How do you get a small protein to hold on to a surface where charged side chains, exposed backbone and greasy patches lie side by side? Each polar group it covers gives up water and needs a new partner, while each nonpolar patch calls for a matching shape. That was the problem posed by our target, a beta-lactamase from a Flavobacteriales bacterium.

The target sequence: MRVHFPIILLLAACSGQPPPSAPAPDHRLRDDLAHLYTDRQLGGSFIGYDAQSGHWLFIDSARCDSATLPASTFKILGTLIGLESGVLPDAEHVIAWDGRDYGREAANRDLTLHAAYDASVYWYYRETVRRIGAAGFKHWLDTVGYGNADTTGGFDQCWVQGGLRITPRQQVIFLRKVHDEQLPFSARTYAITKDIMLREDTLGHRLRAKTGWAMSDADNIGWYVGWVEAPERAPYFFANRISTSDTAHATFAQDRIEIAKKVLREEGVWP

The starting design, an 81-residue minibinder: METTKEIYERKYKELQEENADFFDLYMKYLSIKKGGKIVPSEDSKGFSDKTLENIEKMYNKLMEVLLEEVIEEVIENELKK

Predicted starting complex, target first:
């Protein structure tokens, strides 16, 4: 009686468009986990790459190809290019506080690179990019292929307010290149950056990551991007991006991390 | 024993640490605003009045949660006396 569904799918392909792709053996669609976002009144997407199996995981695959501001997730790249260009000689390089009140004690002090990453201090990275200079900074973004590499809106602020855009997929592709040392950075630059990226080390599992928060007319955008290392397996790379139009969402910062960790636990890569 | 002011200052510092990315954005917003309006400059490019309104609303919500937590702790401390 109802065997025509396969025929209907084939007929849709005959409309001059390729048929909907069957999931590739290396792709897993997990929209059943969308409740992790909707239970918190959030929009969101998750993309994972398991280097052990070569498999990709998607929660809302269409959103994984939608670009937004990277916000503070840019600081991974900012650290790499600051070190490689030589404007930051090492993780302990101090940039002196200019005496402006940035609204929190963690920002209102002389800072090392390591401390500025840990506390997500915008002015440290703004000064770093200024020391690289506009032409050098654009050259680095183009060389890395970081998102759309668009430095319009002010080259020293384009990651928080400007033209720079990146998708969750592009984040994971970038993170894989950083982990695998496939960009034109020295081994020293990679080692320092990876050390700085360490967020958690529990039960032999290490989480190297960065958060971000961007706001626009339409949305709050929250990021958590990075990778997990565990004994006797290849790493697992991820980008979690949440969104809300609700300017009263009080747990938004924590939700970036908590949702990502729940997905990582579902994947068996985080304890 | 902490005073009410000391409880507030401790919890505000904790809130800033938990929401560091947002507070950097909020302080950027304060630096480009004068008299409730964006002051046009290189620093204000890419921010609309709507985006600035949304930043302010999020800040106000975080402050509401903070004040509720402070009040709860003060009341708990008074009930233990």
């Amino acid at each position: 009686m109802r065997v025509h569904f396969p025929i209907i799918l084939l007929l849709a392909a005959c409309s001059g468009q390729p048929p909907p792709s069957a999931p590739a053996p290396d792709h897993r669609l997990r929209d059943d986990l969308a409740h992790l976002y909707t239970d918190r009144q959030l929009g969101g997407s998750f993309i994972g790459y398991d280097a052990q199996s070569g498999h990709w995981l998607f929660i809302d695959s269409a959103r994984c190809d939608s670009a937004t501001l990277p916000a503070s997730t840019f600081k991974i790249l900012g650290t790499l290019i600051g070190l490689e260009s030589g404007v930051l000689p090492d993780a302990e390089h101090v940039i002196a506080w200019d005496g402006r009140d940035y609204g929190r004690e963690a920002a209102n002090r002389d800072l090392t690179l390591h401390a500025a990453y840990d506390a997500s201090v915008y002015w440290y990275y703004r000064e770093t990019v200024r020391r690289i200079g506009a032409a050098g900074f654009k050259h680095w973004l183009d060389t890395v292929g970081y998102g759309n590499a668009d430095t319009t809106g002010g080259f020293d602020q384009c990651w928080v307010q400007g033209g720079l855009r990146i998708t969750p997929r592009q984040q994971v592709i970038f993170l894989r290149k950083v982990h695998d040392e496939q960009l034109p950075f020295s081994a020293r630059t990679y080692a320092i950056t990876k050390d700085i990226m360490l967020r958690e080390d529990t039960l032999g599992h290490r989480l190297r990551a960065k958060t971000g928060w961007a706001m626009s007319d339409a949305d709050n955008i929250g990021w958590y991007v990075g990778w997990v290392e565990a004994p006797e397996r290849a790493p697992y790379f991820f980008a979690n991006r949440i969104s809300t139009s609700d300017t009263a969402h009080a747990t938004f910062a924590q939700d970036r991390i908590e949702i990502a960790k729940k997905v990582l636990r579902e994947e068996g890569v985080w304890p | 024993m902490e005073t009410t002011k000391e409880i507030y200052e401790r919890k505000y510092k904790e809130l800033q640490e938990e929401n560091a990315d947002f507070f950097d954005l909020y302080m950027k917003y304060l630096s480009i605003k004068k008299g409730g309006k964006i002051v046009p400059s290189e620093d204000s490019k890419g921010f609309s009045d709507k985006t600035l309104e949304n930043i302010e609303k999020m800040y106000n919500k975080l402050m509401e949660v903070l004040l509720e937590e402070v009040i709860e702790e003060v009341i708990e401390n008074e009930l233990k006396k």

Every structure and binding outcome here came from computation, with no experiment behind it. The binder met the target with two helices and the loop between them, and each variant was compared with the working design, the best one up to that point.

## D24A+G46V

We begin with D24A+G46V, in the first helix and the loop, which was a poorer predicted binder. D24 had formed a salt bridge with target R104 and a hydrogen bond to the backbone of target Y122, and alanine's side chain can do neither. G46 had no lasting contact, though valine could have restricted the loop. The variant could not be placed reliably, and either edit may have been responsible.

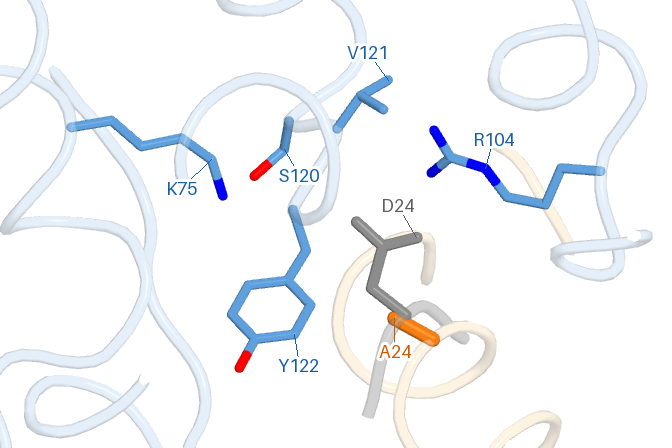
D24A near target K75, R104 and Y122, with the old side chain gray, the new one orange and target residues blue. Only one of the repeated predictions is pictured each time, with dashes for its possible hydrogen bonds; only those that persist from model to model count as bonds in the text.

## E18P+S44E+K45H

With E18P+S44E+K45H, computed binding went down sharply. Binder E18 and S44 had only grazed the target, while K45 bonded to target Q161 through its backbone. No dependable pose emerged. Proline in the first helix is a natural suspect, since it interrupts helical hydrogen bonding, but it was never tried alone.

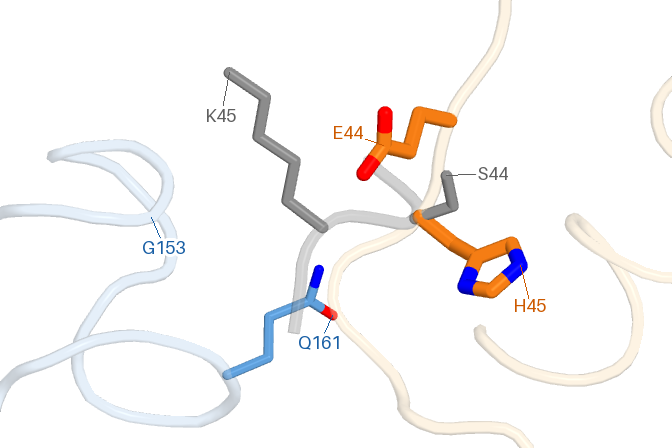
S44E+K45H near target G153 and Q161, with the variant laid onto the earlier pose.

## F22T+F23G

The first-helix pair F22T+F23G was expected to reduce affinity. F22 had rested against target W213 and M215, and F23 had brushed target R104. The new binding mode was uncertain, but lost aromatic packing and a helix loosened by glycine were both plausible costs.

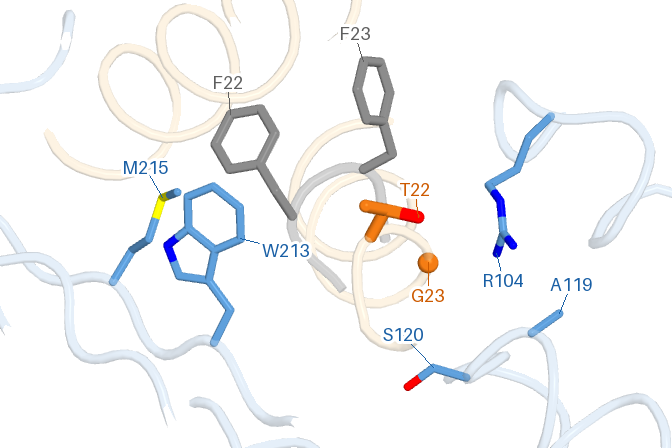
F22T+F23G with target R104, W213 and M215.

## D21V+E42N

D21V+E42N gave a far poorer predicted binder. From the first helix, D21 had made salt bridges to target K210 and R256 and hydrogen bonds to S120, T211 and the G212 backbone. Binder E42, in the loop, hardly reached the target. Although the variant had no trustworthy pose, putting valine among those polar partners seemed the likelier cause.

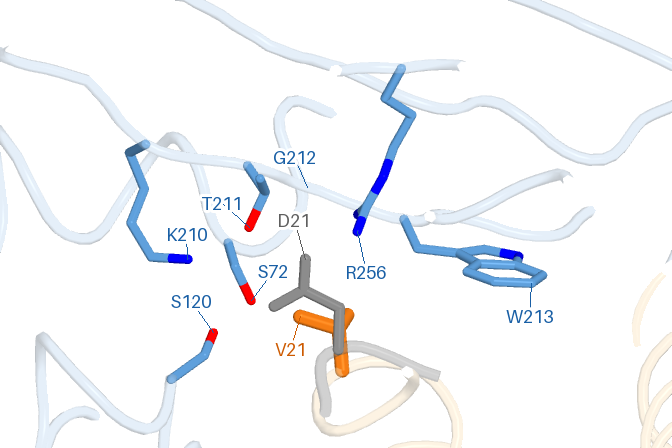
D21V laid onto the earlier pose, among target S120, K210, T211 and R256.

## K13N

Computed binding went down with K13N, in the first helix. A glancing contact with target E105 disappeared, as did the packing of binder L62 against target A250. Such small changes did not clearly explain the result.

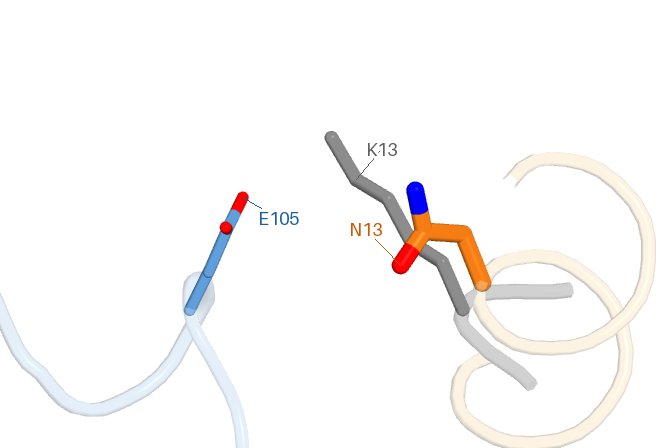
K13N beside target E105.

## L25I

L25I, also in the first helix, was expected to enhance affinity greatly. Leucine had reached only target M215, whereas isoleucine lay against W213, A214 and M215. Moving the branch closer to the backbone apparently suited this patch, even though binder D21 and D24 lost some polar contacts. I25 was carried into the working design.

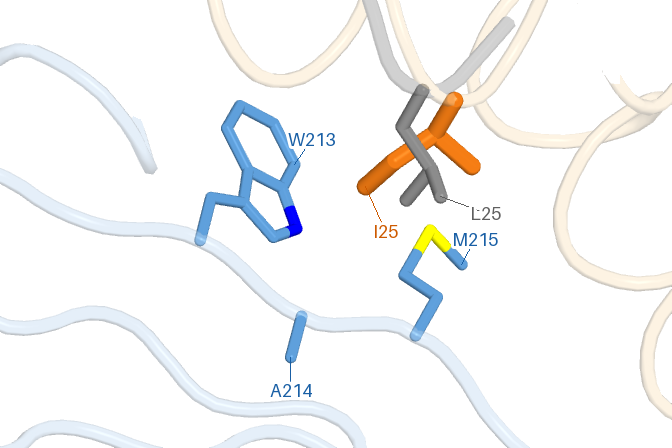
L25I against target W213, A214 and M215.

## E42Q

The loop edit E42Q left computed binding about where it was. Glutamate had no regular partner, and glutamine only skimmed target Q157. A new salt bridge from binder E17 to target R104 brought no evident benefit, and the edit was not kept.

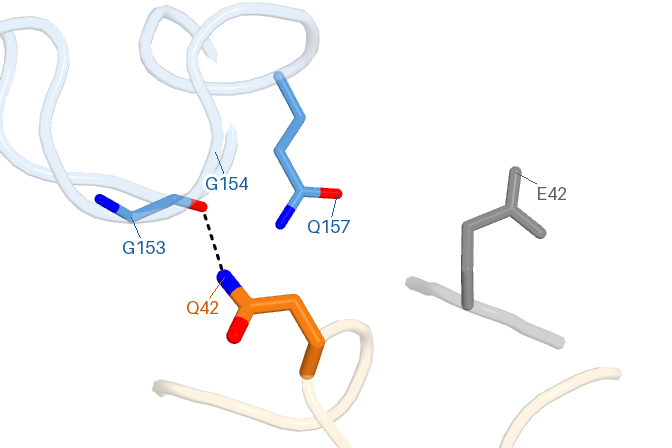
E42Q near target Q157, with the old binder laid onto the new pose.

## T51Y+I55A

In the second helix, T51Y+I55A made a poorer predicted binder. Tyrosine lay against target M215 and S216 but gave up threonine's hydrogen bonds to D217, and alanine scarcely reached M215, where I55 had packed. The pose also shifted, parting binder D21 from target R256, and I25 from target W213 and A214. The damage seemed to spread beyond the edited positions.

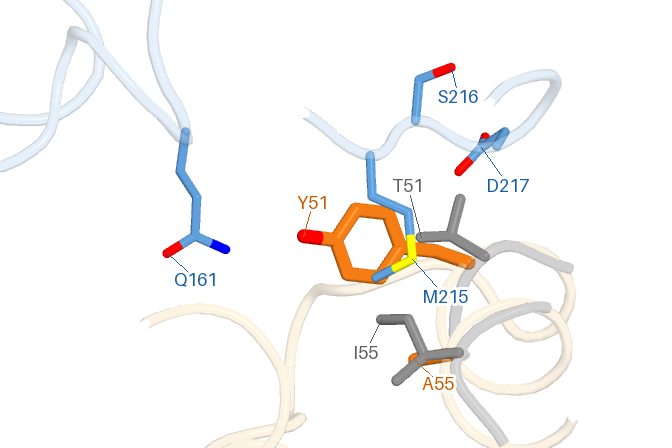
T51Y+I55A with target M215, S216 and D217.

## F22D

F22D sent computed binding steeply down. The variant found no reliable placement, but the chemistry suggests a reason: a charged group that prefers water had replaced the ring covering target W213 and M215. The earlier variant with threonine here had also lost that ring.

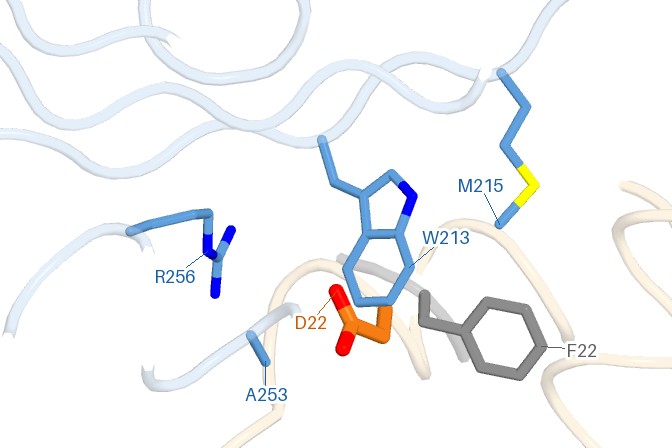
F22D with target W213, M215 and R256.

## D24S+I25L

D24S+I25L was expected to reduce affinity greatly. Serine lost the salt bridge to target R104, and leucine again reached only target M215. Given the earlier gain from isoleucine, the reversal could have accounted for much of the drop, leaving serine's share unknown.

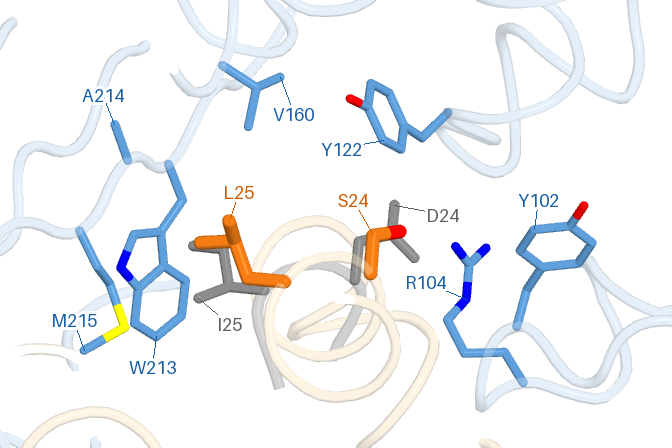
D24S+I25L with target R104, Y122, W213 and M215.

## I25F+I38F

I25F+I38F was about as good a predicted binder as the working design. F25 covered target W213, A214 and M215 as isoleucine had, suggesting that this coverage mattered more than the exact side chain. In the loop, F38 lost faint contacts with target D101 and Y102, and elsewhere binder D24 lost its salt bridge. The working design kept both isoleucines.

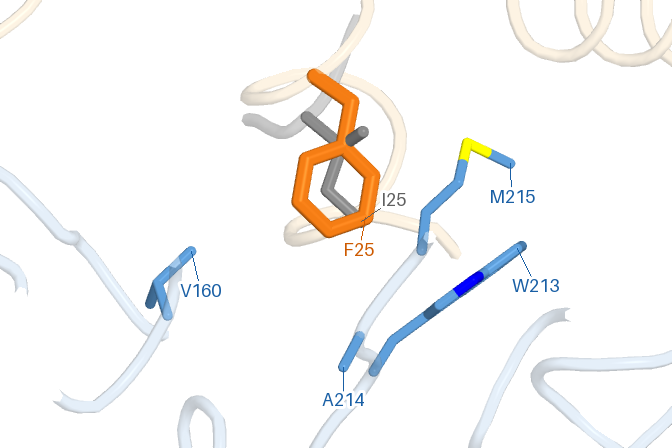
I25F with target V160, W213, A214 and M215.

## D24S+M27E

With D24S+M27E, both in the first helix, computed binding went up. M27 had leaned on target Y102 and G103. E27 kept the Y102 contact, took over the salt bridge to target R104, and hydrogen-bonded to the backbone of Y122 and W123. S24 bonded to the backbone of target S120, and D21 regained target K210. The acid may have been better placed at position 27, though neither edit was tested alone. Both joined the working design.

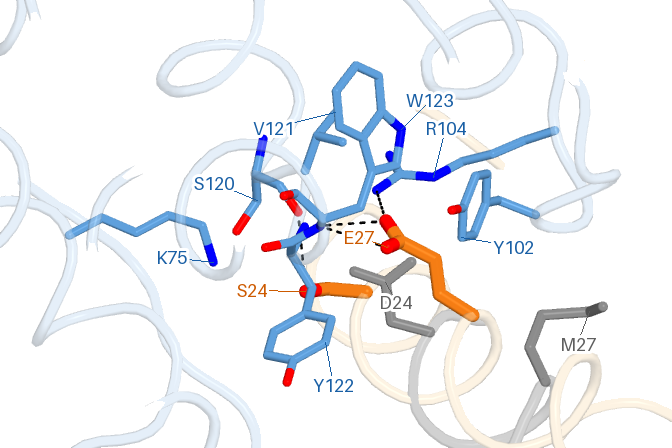
D24S+M27E among target Y102, R104, S120, Y122 and W123.

## F47I

F47I, in the loop, was expected to leave affinity essentially unchanged. The ring's packing against target Q161 dwindled to a light touch, while binder Y29 gained a hydrogen bond to the same residue, perhaps compensating. F47 stayed.

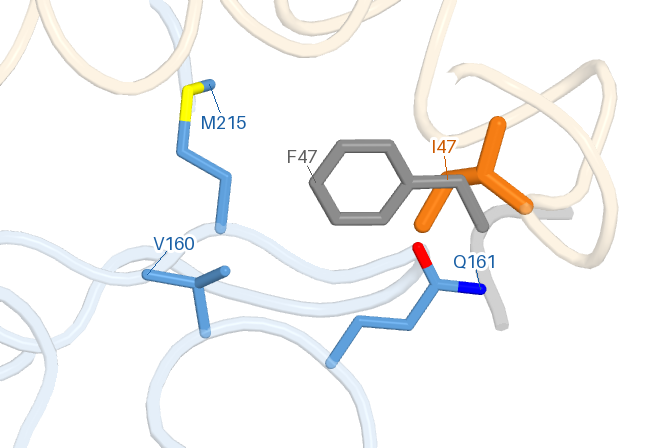
F47I near target V160, Q161 and M215.

## F23K+E27Q

F23K+E27Q was a much poorer predicted binder. Both original residues had engaged target R104, F23 by packing and E27 by charge. The edits removed an acid and added a positive charge near that arginine, plausibly turning attraction into repulsion, although no convincing pose was available to show it.

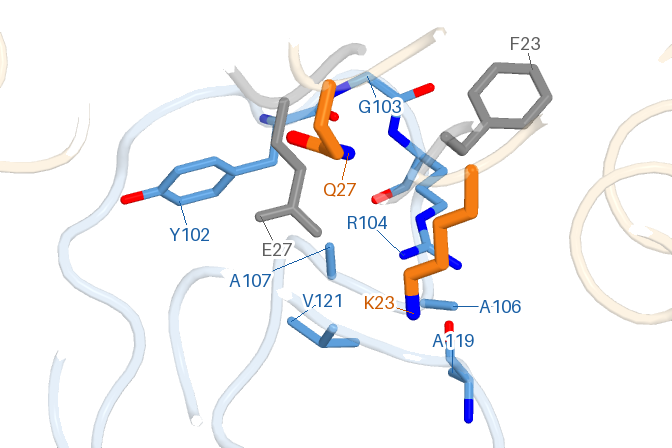
F23K+E27Q laid onto the earlier pose, near target Y102, R104 and V121.

## S31I+P40D+S41I

S31I+P40D+S41I was expected to enhance affinity. At the end of the first helix, I31 settled against target Y102, where serine had made no stable contact. Loop positions 40 and 41 remained unengaged, while binder S24 gained a hydrogen bond to target K75 and E27 packed against target V121. The added nonpolar contact was an attractive explanation, but the edits came together, and all three entered the working design.

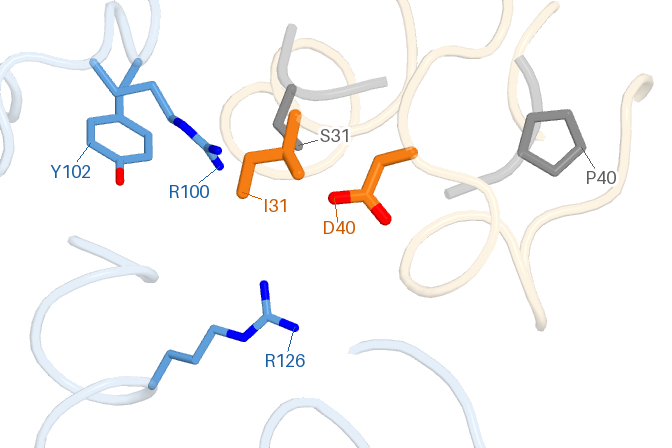
S31I+P40D with target R100, Y102 and R126.

## K34E

With K34E, computed binding held steady. Neither side chain at this loop position consistently met the target, which probably explains the indifference to charge. The edit was left behind.

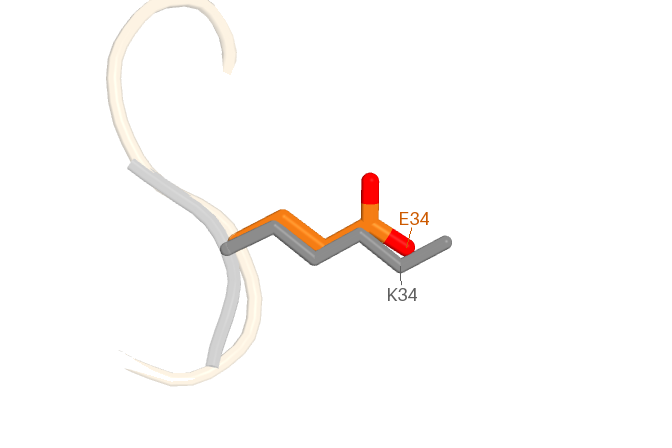
K34E, with no target residue close enough to draw.

## I32Q+K34E

The loop pair I32Q+K34E made no appreciable difference to predicted binding. Position 32 stayed off the target, but this time E34 formed a salt bridge with target R100. Binder D43 meanwhile lost its bridge to target R126, and Q16 its bond to the backbone of target G103, so gains and losses may have cancelled. Neither edit was kept.

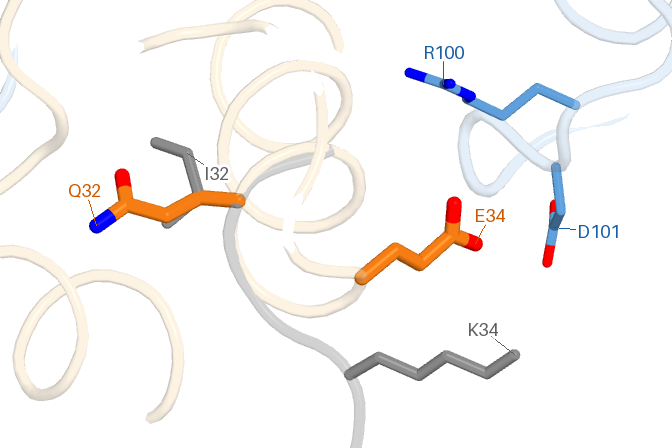
I32Q+K34E with target R100 and D101.

## The overall design and what this target favors

The best design carried D24S+L25I+M27E+S31I+P40D+S41I. It was a far better predicted binder than the start, with a confidently modelled interface.

Its sequence: METTKEIYERKYKELQEENADFFSIYEKYLIIKKGGKIVDIEDSKGFSDKTLENIEKMYNKLMEVLLEEVIEEVIENELKK

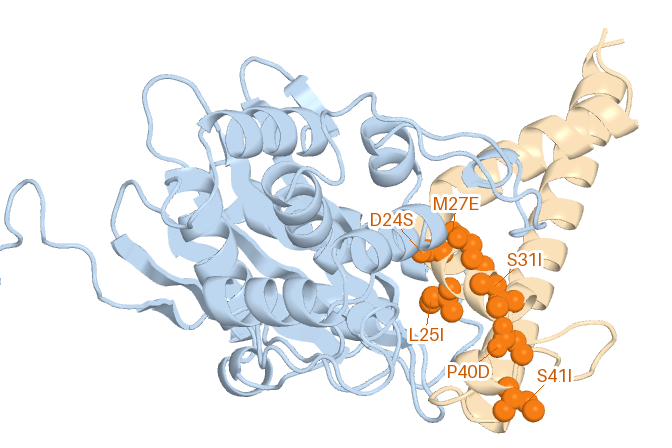
The final complex, with the target pale blue, the binder pale orange and side chains that differ from the start as orange spheres.

So what should we take away? The predictions favored a first helix offering two kinds of chemistry. On the nonpolar side, they favored phenylalanine at binder position 22 and isoleucine at 25, or possibly phenylalanine, over target W213 and M215. On the polar side, they favored aspartate at 21, facing target K210 and R256, and serine at 24 paired with glutamate at 27, which met target R104 and the nearby backbone. Isoleucine at 31 against target Y102 belonged to a favorable set of edits. In the second helix, T51 bonding to target D217 and I55 covering target M215 were best retained.

The predictions argued against an acid at 22 and leucine at 25. With less certainty, because those edits came in groups, they also disfavored removing the charge at 21 or 27 and putting proline or glycine into the first helix. New salt bridges at the edge of the interface were not enough to raise computed binding.